Nanobody substitutions against a DUF6527 family protein

The starting design is a 122-residue nanobody (VHH) modelled against a DUF6527 family protein from Bacteroidota. Every structure and outcome here comes from computation, and none from experiment.

Target sequence: MMKFKHVFMTEIPQDPEQGILYVSIQYKVVVHLCACGCKNKVVTRLSPKDWELTFDGNGITLYPSIGNWNFKCQSHYWVKNNSIIDINDKPKVEKRKKKNFFSFFKLF

Starting nanobody: QVQLVESGGGVVQAGGSLRLSCAASGSISDIYISAWYRQAPGNVRRLVAAILSGDGITNYEDSVRGRFTISRDNAENTVSLQMNSLKPEDTAIYYCNVLYGGPGGGGLSDSWGQGTQVTVSS

Predicted structure:
């Protein structure tokens, strides 16, 4: 599970940073870099027929899930209270990201 | 892919007017937001005006509010920026930007024009 930060702002930065949900109520969008690390910009439209944003004072939730079918990575995930939950993620199974001395360095 | 072609830039005296136009072409499915940005020498590119295609809500940078008008022709997939009462500080390269929808559950994509120079002499 990866957790993003969030920022409420009037304008959307043209060079967003990985790991941040940029929320613009004025433009009715949420912007982030794809959670898979491919650096593609994901722009979710906030409307009754697209994505619904919920903010509980602590975190951002988007409904429904985000499917990046036009990206090479084909990533598909939920954003729930700033957490990225892969659709195929196996909750509470610690084997997924085992520590390995030879793989400690990851190119992000 | 959406391609954008900007036109209407040029040199104008302070107090004058220009109208920028941006035509979108290519595989357009659903343009959600059309916008104009500008970049003055030595500065970052900043939003000037935006218009949402669905409900037509507009937003303007404070320094241009009341002088500039953004509009969109959905039938021709063009967005325009009417710039009145131009000032030397409006001198910049103006860029057209659109956010448009892809199929499925994915988010919006964006495209940028090449930019058009606007120069306002005092």
């Amino acid at each position: 599970m990866m957790k993003f930060k969030h920022v409420f702002m009037t304008e959307i930065p043209q060079d967003p940073e990985q790991g941040i949900l940029y929320v613009s109520i004025q433009y009715k969008v949420v912007v982030h870099l794809c959670a898979c690390g491919c650096k593609n910009k994901v722009v979710t439209r906030l409307s009754p027929k697209d994505w619904e944003l919920t903010f509980d004072g602590n975190g951002i939730t988007l409904y429904p899930s985000i499917g990046n079918w036009n990206f090479k990575c084909q990533s598909h995930y939920w954003v729930k209270n700033n957490s990225i939950i892969d659709i195929n993620d196996k909750p509470k199974v610690e084997k997924r990201k085992k520590k390995n001395f030879f793989s400690f360095f990851k190119l992000f | 892919q959406v391609q954008l072609v900007e036109s209407g830039g040029g040199v104008v005296q302070a107090g004058g007017s220009l109208r920028l136009s941006c035509a979108a072409s290519g595989s357009i499915s659903d343009i959600y937001i059309s916008a104009w940005y500008r970049q003055a020498p030595g500065n970052v590119r900043r939003l000037v005006a935006a218009i949402l295609s669905g409900d037509g809500i507009t937003n303007y940078e404070d320094s241009v509010r009341g002088r500039f008008t953004i509009s969109r022709d959905n039938a021709e997939n063009t967005v325009s920026l009417q710039m009145n009462s131009l000032k030397p500080e409006d001198t910049a390269i103006y860029y057209c930007n659109v956010l448009y929808g892809g199929p499925g559950g994915g988010g919006l994509s964006d495209s940028w024009g090449q930019g058009t120079q606007v120069t306002v002499s005092s």

Residues are numbered sequentially along each chain, not by an antibody scheme. The nanobody's Ile33, Leu47, Ala50 and Asn59 gather around target Tyr27, and its Tyr32 lies against target Val29 and Arg45. In CDR3, Leu108 pairs backbone to backbone with Val43 in a target strand. Binder Asp30, Asp55 and Asp110 form salt bridges with target Arg45, Lys28 and Lys41, respectively, while framework residues meet target Gln14. Each mutant is made from, and compared with, the parent, meaning the best design so far.

1. Binder Leu52 and Ile57 graze target Tyr27 and Lys28, respectively, and binder Ser109 hydrogen-bonds to target Asn70. What follows from L52A, I57A and S109L together? Result: The mutant is expected to reduce affinity, and it has no reliable pose. Leucine cannot make the serine's side-chain hydrogen bond and the alanines offer less surface, but these effects cannot be separated.

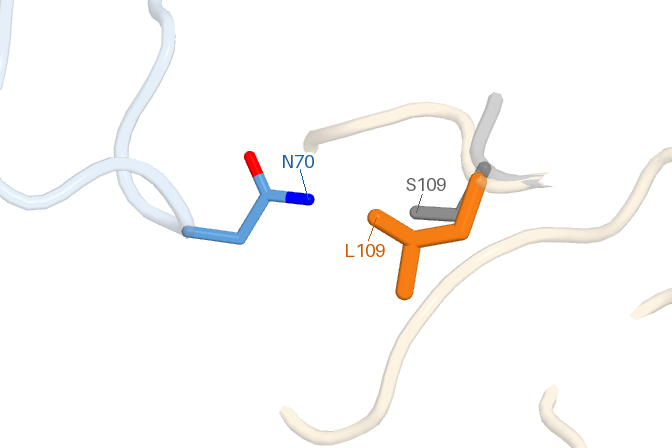
S109L is overlaid near target Asn70, with the old side chain gray, the new one orange and the target blue. In every panel, a dashed line is a polar contact in that particular model; some don't hold up in repeat predictions, and the text doesn't count them.

2. Gly106 in CDR3 makes a backbone hydrogen bond with target Gly67. How does G106Y fare? Result: The substitution is predicted to be deleterious, leaving the binder's placement uncertain. A broad, stiff ring may be hard to accommodate where the two backbones approach.

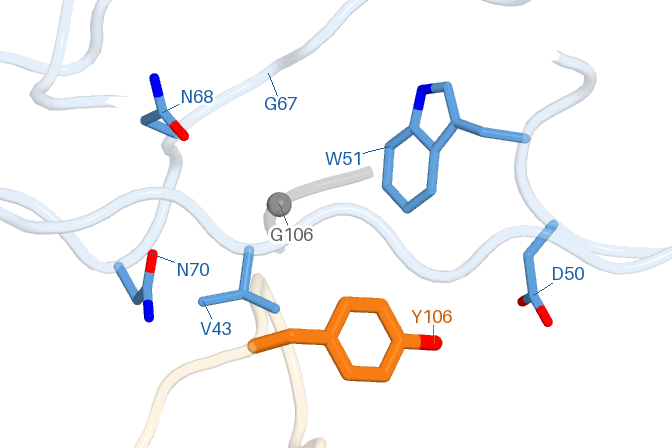
G106Y is overlaid near target Asp50, Trp51 and Gly67.

3. What does G106R do to the same glycine, the backbone partner of target Gly67? Result: It is expected to enhance affinity, and Arg106 is carried forward. The arginine packs against target Trp51 in place of the Gly67 bond. Its long, flexible side chain can probably settle along the indole ring in a way tyrosine cannot.

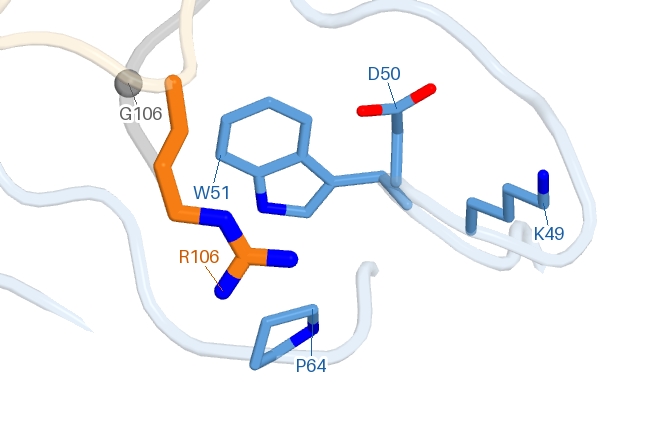
G106R is overlaid near target Lys49, Asp50, Trp51 and Pro64.

4. In the parent, Tyr32 of CDR1 hydrogen-bonds to the backbone of target Tyr27 and Lys28 and rests against Val29 and Arg45. What is the effect of Y32Q? Result: It is computed to be highly unfavorable, with no dependable pose. Glutamine can form hydrogen bonds, but it likely lacks the shape to reach that backbone while covering the neighboring side chains.

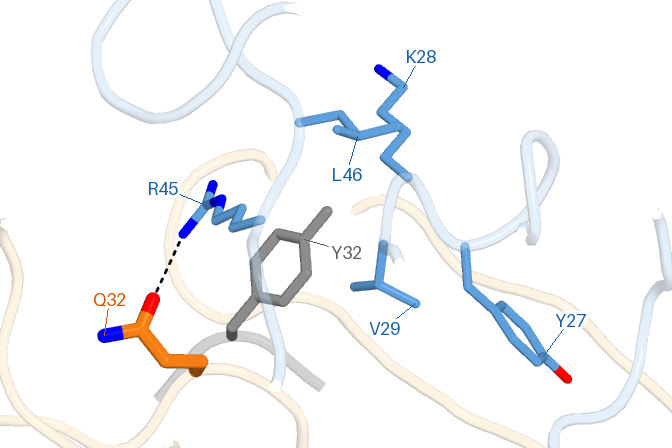
Y32Q is shown with target Tyr27, Lys28, Val29 and Arg45.

5. Binder Leu52 now packs against target Tyr27, while Leu108 bonds to the backbone of target Val43 and touches Val43 and Arg45. How do L52W and L108I perform? Result: The pair is expected to reduce affinity sharply, and no convincing complex emerges. Tryptophan may be too large, or isoleucine's branch near the backbone may disturb the pairing with Val43.

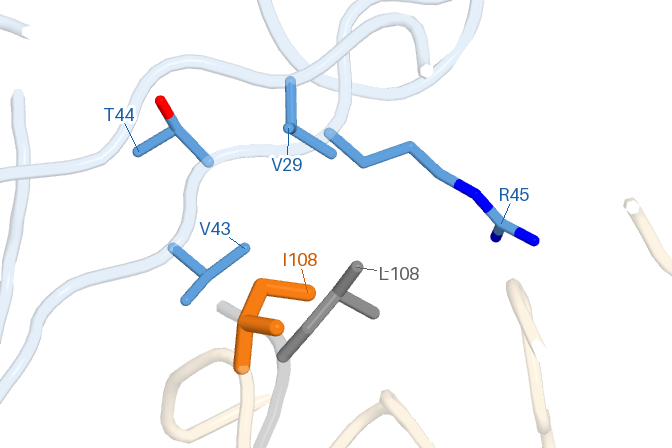
L108I is overlaid near target Val29, Val43 and Arg45.

6. Binder Ala50 sits against target Tyr27, and binder Asn59 hydrogen-bonds to target Gln26 and Tyr27. What comes of A50D with N59W? Result: This mutant is predicted to be strongly deleterious and cannot be placed with confidence. A partly buried charge beside the ring could be responsible, as could trading a small polar side chain for a bulky one.

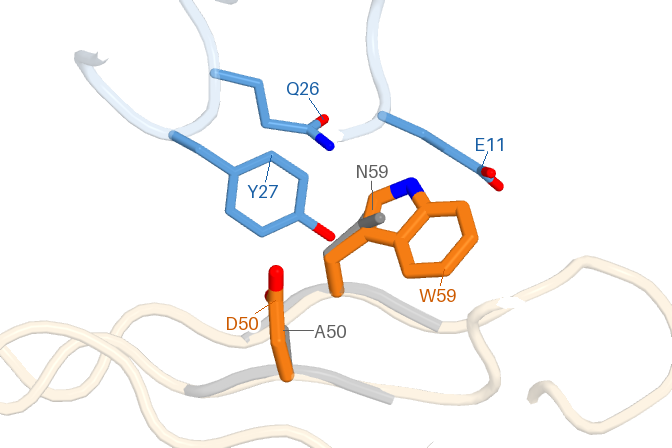
N59W and A50D are overlaid near target Glu11, Gln26 and Tyr27.

7. Binder Tyr32 spans target Tyr27, Lys28, Val29 and Arg45, and binder Leu52 leans on Tyr27. What if Y32Q is combined with L52V? Result: The combination is computed to be very unfavorable, and its pose is unresolved. Y32Q has this effect alone, so little can be learned about the valine.

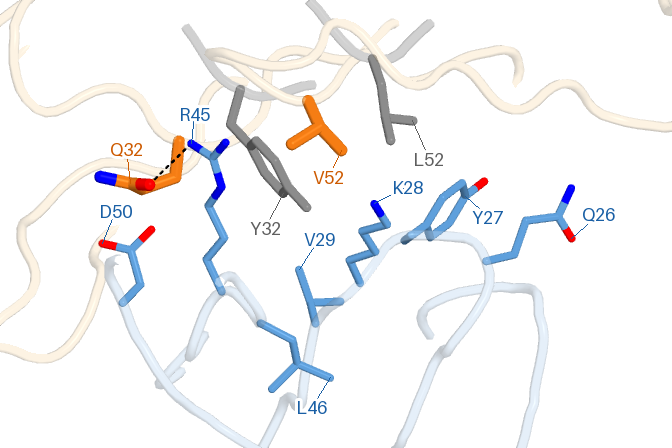
Y32Q and L52V appear with target Tyr27, Lys28, Val29 and Arg45.

8. Binder Leu52 contacts the target at Tyr27. How does L52D compare with the parent? Result: It is expected to reduce affinity greatly, and no trustworthy pose is found. Although target Lys28 is nearby, a carboxylate is probably a poor replacement for a nonpolar surface against an aromatic ring.

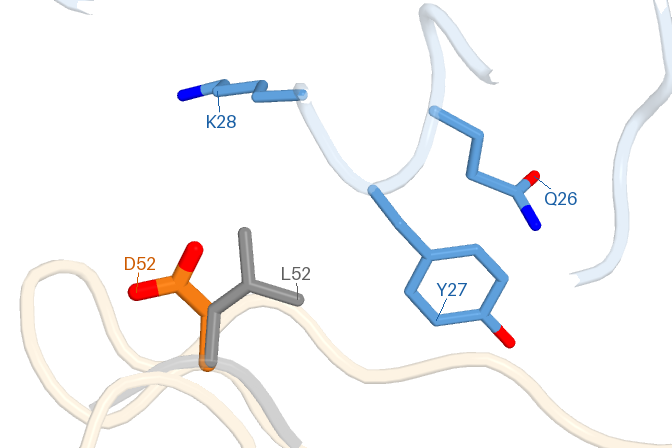
L52D is overlaid near target Gln26, Tyr27 and Lys28.

9. What does Y32N do at the binder tyrosine that bonds to the target's Tyr27 and Lys28 backbone and covers Val29 and Arg45? Result: The substitution is predicted to be severely deleterious, without a settled binding mode. Asparagine is shorter still than glutamine, which again suggests that polarity cannot replace the ring's reach and packing.

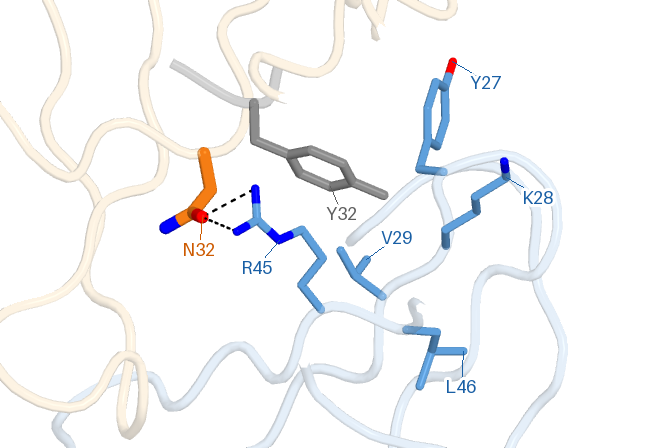
Y32N is shown with target Tyr27, Lys28, Val29 and Arg45.

10. Binder Ile33 touches target Tyr27, Arg106 lies on target Trp51, and Asp110 forms a salt bridge with target Lys41. How do I33V, R106I and D110N fare together? Result: The set is computed to be highly unfavorable, and the pose becomes uncertain. Two side chains shorten and a charge pair is removed, so the loss may be shared.

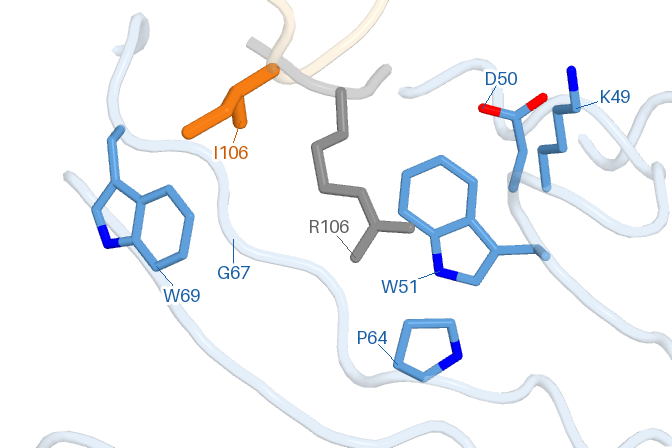
R106I is overlaid near target Asp50, Trp51 and Pro64.

11. With binder Leu52 resting on target Tyr27, what is the effect of L52E? Result: The mutant is expected to reduce affinity steeply and has no credible placement. Glutamate's extra length does not remedy what is seen with aspartate, implying that negative charge suits this spot poorly.

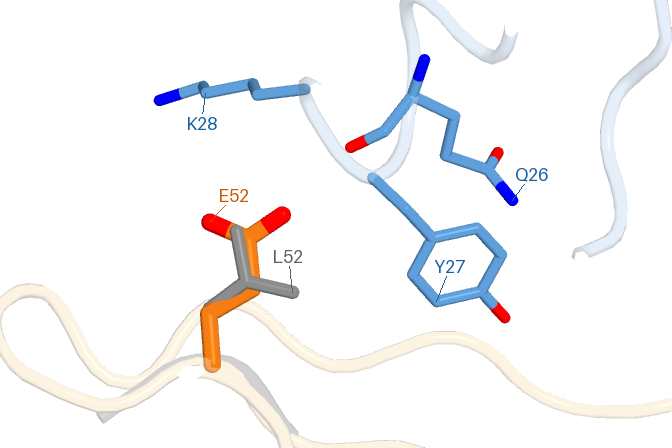
L52E is overlaid near target Gln26, Tyr27 and Lys28.

12. Binder Tyr32 bonds to the target backbone at Tyr27 and Lys28 and packs against Val29 and Arg45, while Arg106 meets target Trp51. What follows from Y32W and R106Y? Result: Together they are predicted to be strongly deleterious, with no reliable complex. Tryptophan lacks tyrosine's hydroxyl, but Tyr106 also fares poorly in mutant 2, so Trp32 cannot be judged separately.

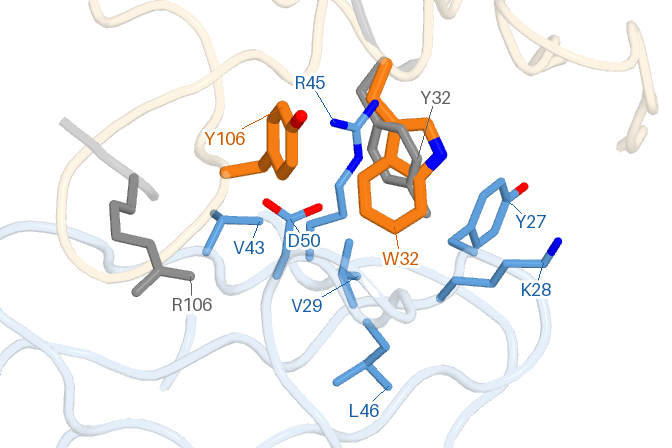
R106Y and Y32W are overlaid near target Tyr27, Val29, Arg45 and Asp50.

13. Binder Ile33 packs against target Tyr27, and Gly105 has no lasting contact with the target. How do I33L and G105N perform? Result: The pair is expected to enhance affinity greatly, and both substitutions enter the parent. Leu33 keeps the Tyr27 contact, and Asn105 now touches target Asn70. A better fit to the ring, the added CDR3 contact, or both could explain the gain.

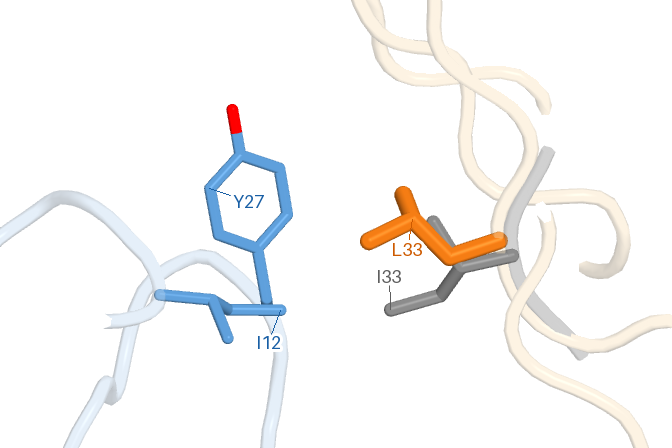
I33L is shown with target Ile12 and Tyr27.

14. Binder Asn105 touches target Asn70, Gly107 brushes target Val43 and Trp51, and Leu108 pairs with Val43 and packs against it and Arg45. What comes of N105W, G107N and L108F? Result: The mutant is computed to be very unfavorable. Trp105 and Phe108 keep their predecessors' contacts, Asn107 hydrogen-bonds to target Asn68 and Asn70, and binder Leu99 reaches Val43. However, the pose shifts and Arg106 loses a hydrogen bond to the backbone of target Lys49. The added bulk may displace the loop at a cost the new bonds do not repay.

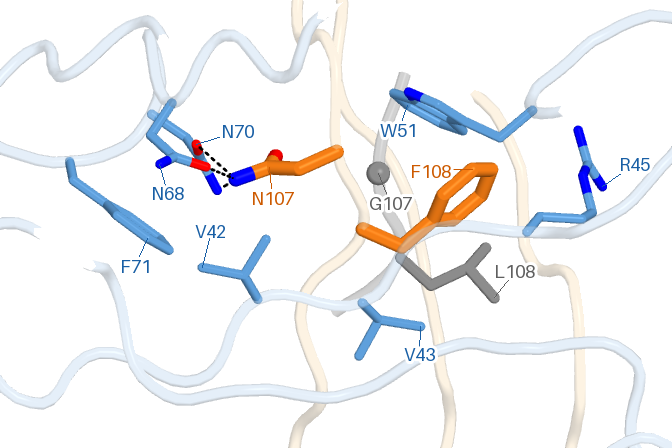
L108F and G107N appear with target Val43, Arg45, Asn68 and Asn70.

15. Binder Leu52 lies on target Tyr27, Gly102 makes no steady contact, and Gly107 skims target Val43 and Trp51. What do L52F, G102P and G107P do? Result: They are predicted to be highly beneficial, and all three are carried forward. Phe52 packs against Tyr27, the Pro102 backbone hydrogen-bonds to target Arg45, and Pro107 nestles against target Val42 and Trp51. Binder Tyr37, Leu47 and Asn59 gain contacts with target Gln14, Tyr27 and Gln26, respectively. The Asp30 salt bridge, the Tyr32 contact with Val29 and the backbone bond from the binder's own Arg45 to Gln14 are lost. The prolines may stiffen CDR3 in a shape that fits, and phenylalanine may suit the target ring, though no single substitution can be credited.

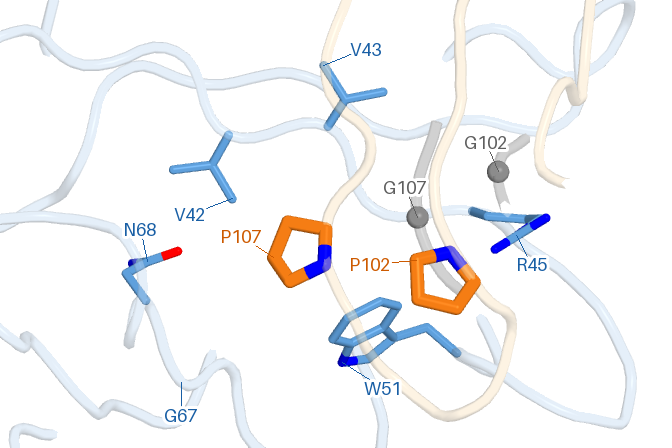
G107P and G102P appear with target Val42, Arg45 and Trp51.

16. Binder Phe52 packs against target Tyr27, and the Gly104 backbone hydrogen-bonds to target Asp50. What is the effect of F52L with G104A? Result: The pair is expected to reduce affinity substantially. Leu52 only grazes target Gln26 and Tyr27, while Ala104 keeps the Asp50 bond. Binder Tyr32 regains Val29 and Asp55 forms a salt bridge with target Lys28, apparently without compensating. Weaker ring packing or strain in a turn that prefers glycine may be the cause.

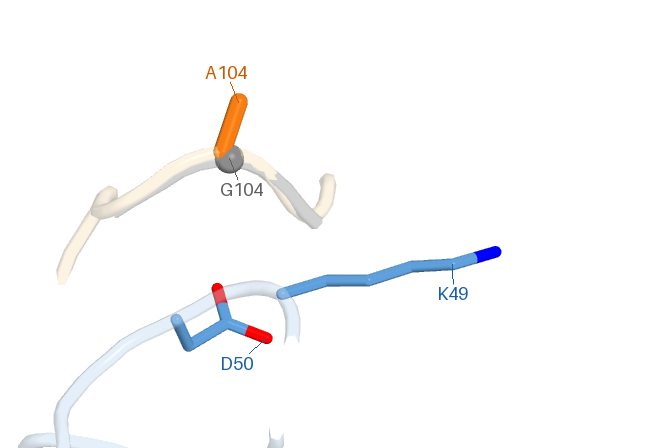
G104A is shown with target Lys49 and Asp50.

17. In this parent, Asn105 hydrogen-bonds to target Asp50 through both backbone and side chain and packs against Asp50, Trp51 and Pro64. Pro107 rests on target Val42 and Trp51. How do N105G and P107A fare? Result: The mutant is computed to be strongly unfavorable. Gly105 retains only the backbone bond, and Ala107 makes glancing contact with target Val42, Val43 and Trp51. Together they probably leave the Trp51 patch underfilled and the loop looser.

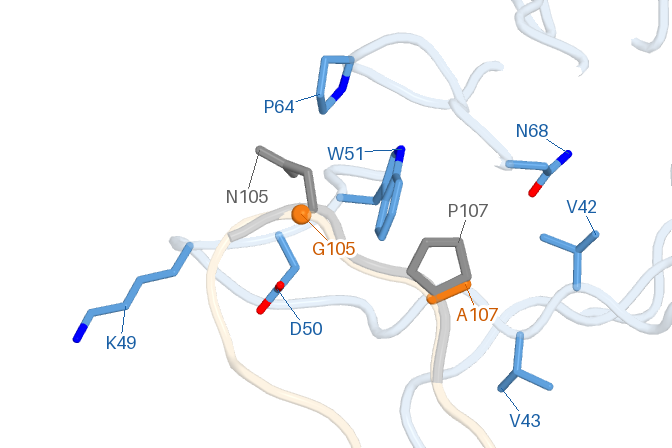
N105G and P107A appear with target Val42, Asp50, Trp51 and Pro64.

18. Binder Phe52 lies against target Tyr27, the Pro102 backbone bonds to target Arg45, and Arg106 now only brushes target Arg45, Asp50 and Trp51. What follows from F52L, P102A and R106G? Result: The set is predicted to be severely deleterious. Leu52 still packs against Tyr27, but Ala102 loses the Arg45 bond and Gly106 scarcely reaches Trp51. The unchanged Asn105 loses its hold on Asp50, although binder Asp55 and Pro103 gain contacts with target Lys28 and Lys49. Positions 102 and 106 may help shape the loop for their neighbors, though F52L could also contribute.

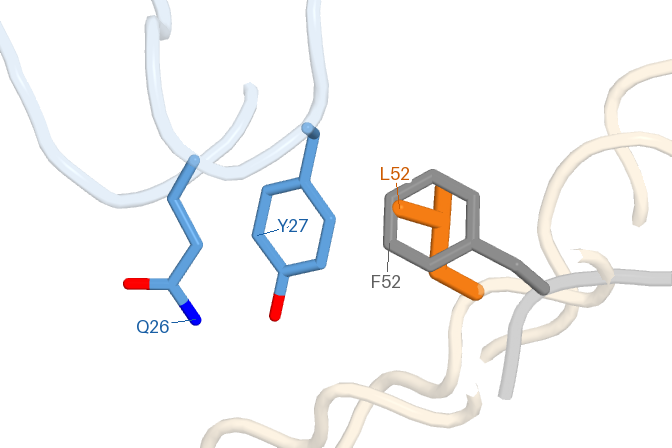
F52L is shown with target Gln26 and Tyr27.

The best design overall is mutant 15, which carries I33L, L52F, G102P, G105N, G106R and G107P. Its interface is modelled with confidence, and it is expected to enhance affinity greatly over the start.

Final nanobody: QVQLVESGGGVVQAGGSLRLSCAASGSISDIYLSAWYRQAPGNVRRLVAAIFSGDGITNYEDSVRGRFTISRDNAENTVSLQMNSLKPEDTAIYYCNVLYGPPGNRPLSDSWGQGTQVTVSS

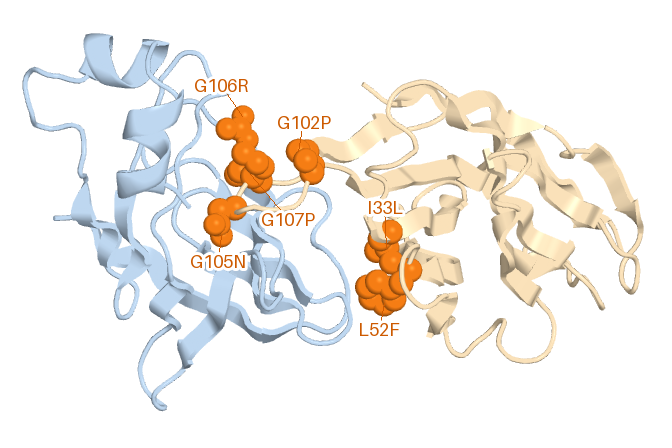
The whole final complex shows the target in pale blue, the binder in pale orange and the side chains that differ from the start as orange spheres.

Against this target, the predictions favor a mostly nonpolar cradle for Tyr27, built from binder Leu33, Leu47, Ala50 and Phe52 with Asn59 alongside. They favor tyrosine at binder position 32, where it bonds to the target backbone and packs against target Arg45. Framework Tyr37 and Trp112 cover target Gln14.

In CDR3, they favor a compact and probably stiffened loop. The backbones of Gly101 and Pro102 engage target Arg45, Gly104 and Asn105 hold Asp50, and Asn105 and Pro107 pack around Trp51. Arginine is preferred at 106, even though its final contacts are light. Leu108 pairs with target Val43, and acidic Asp110 meets Lys41.

The clearest things to avoid are acids at binder position 52, amides at 32 and tyrosine at 106. Adding bulk at 105, 107 and 108, or trimming 102 and 105 to 107, is also disfavored, though that evidence comes only from combined substitutions.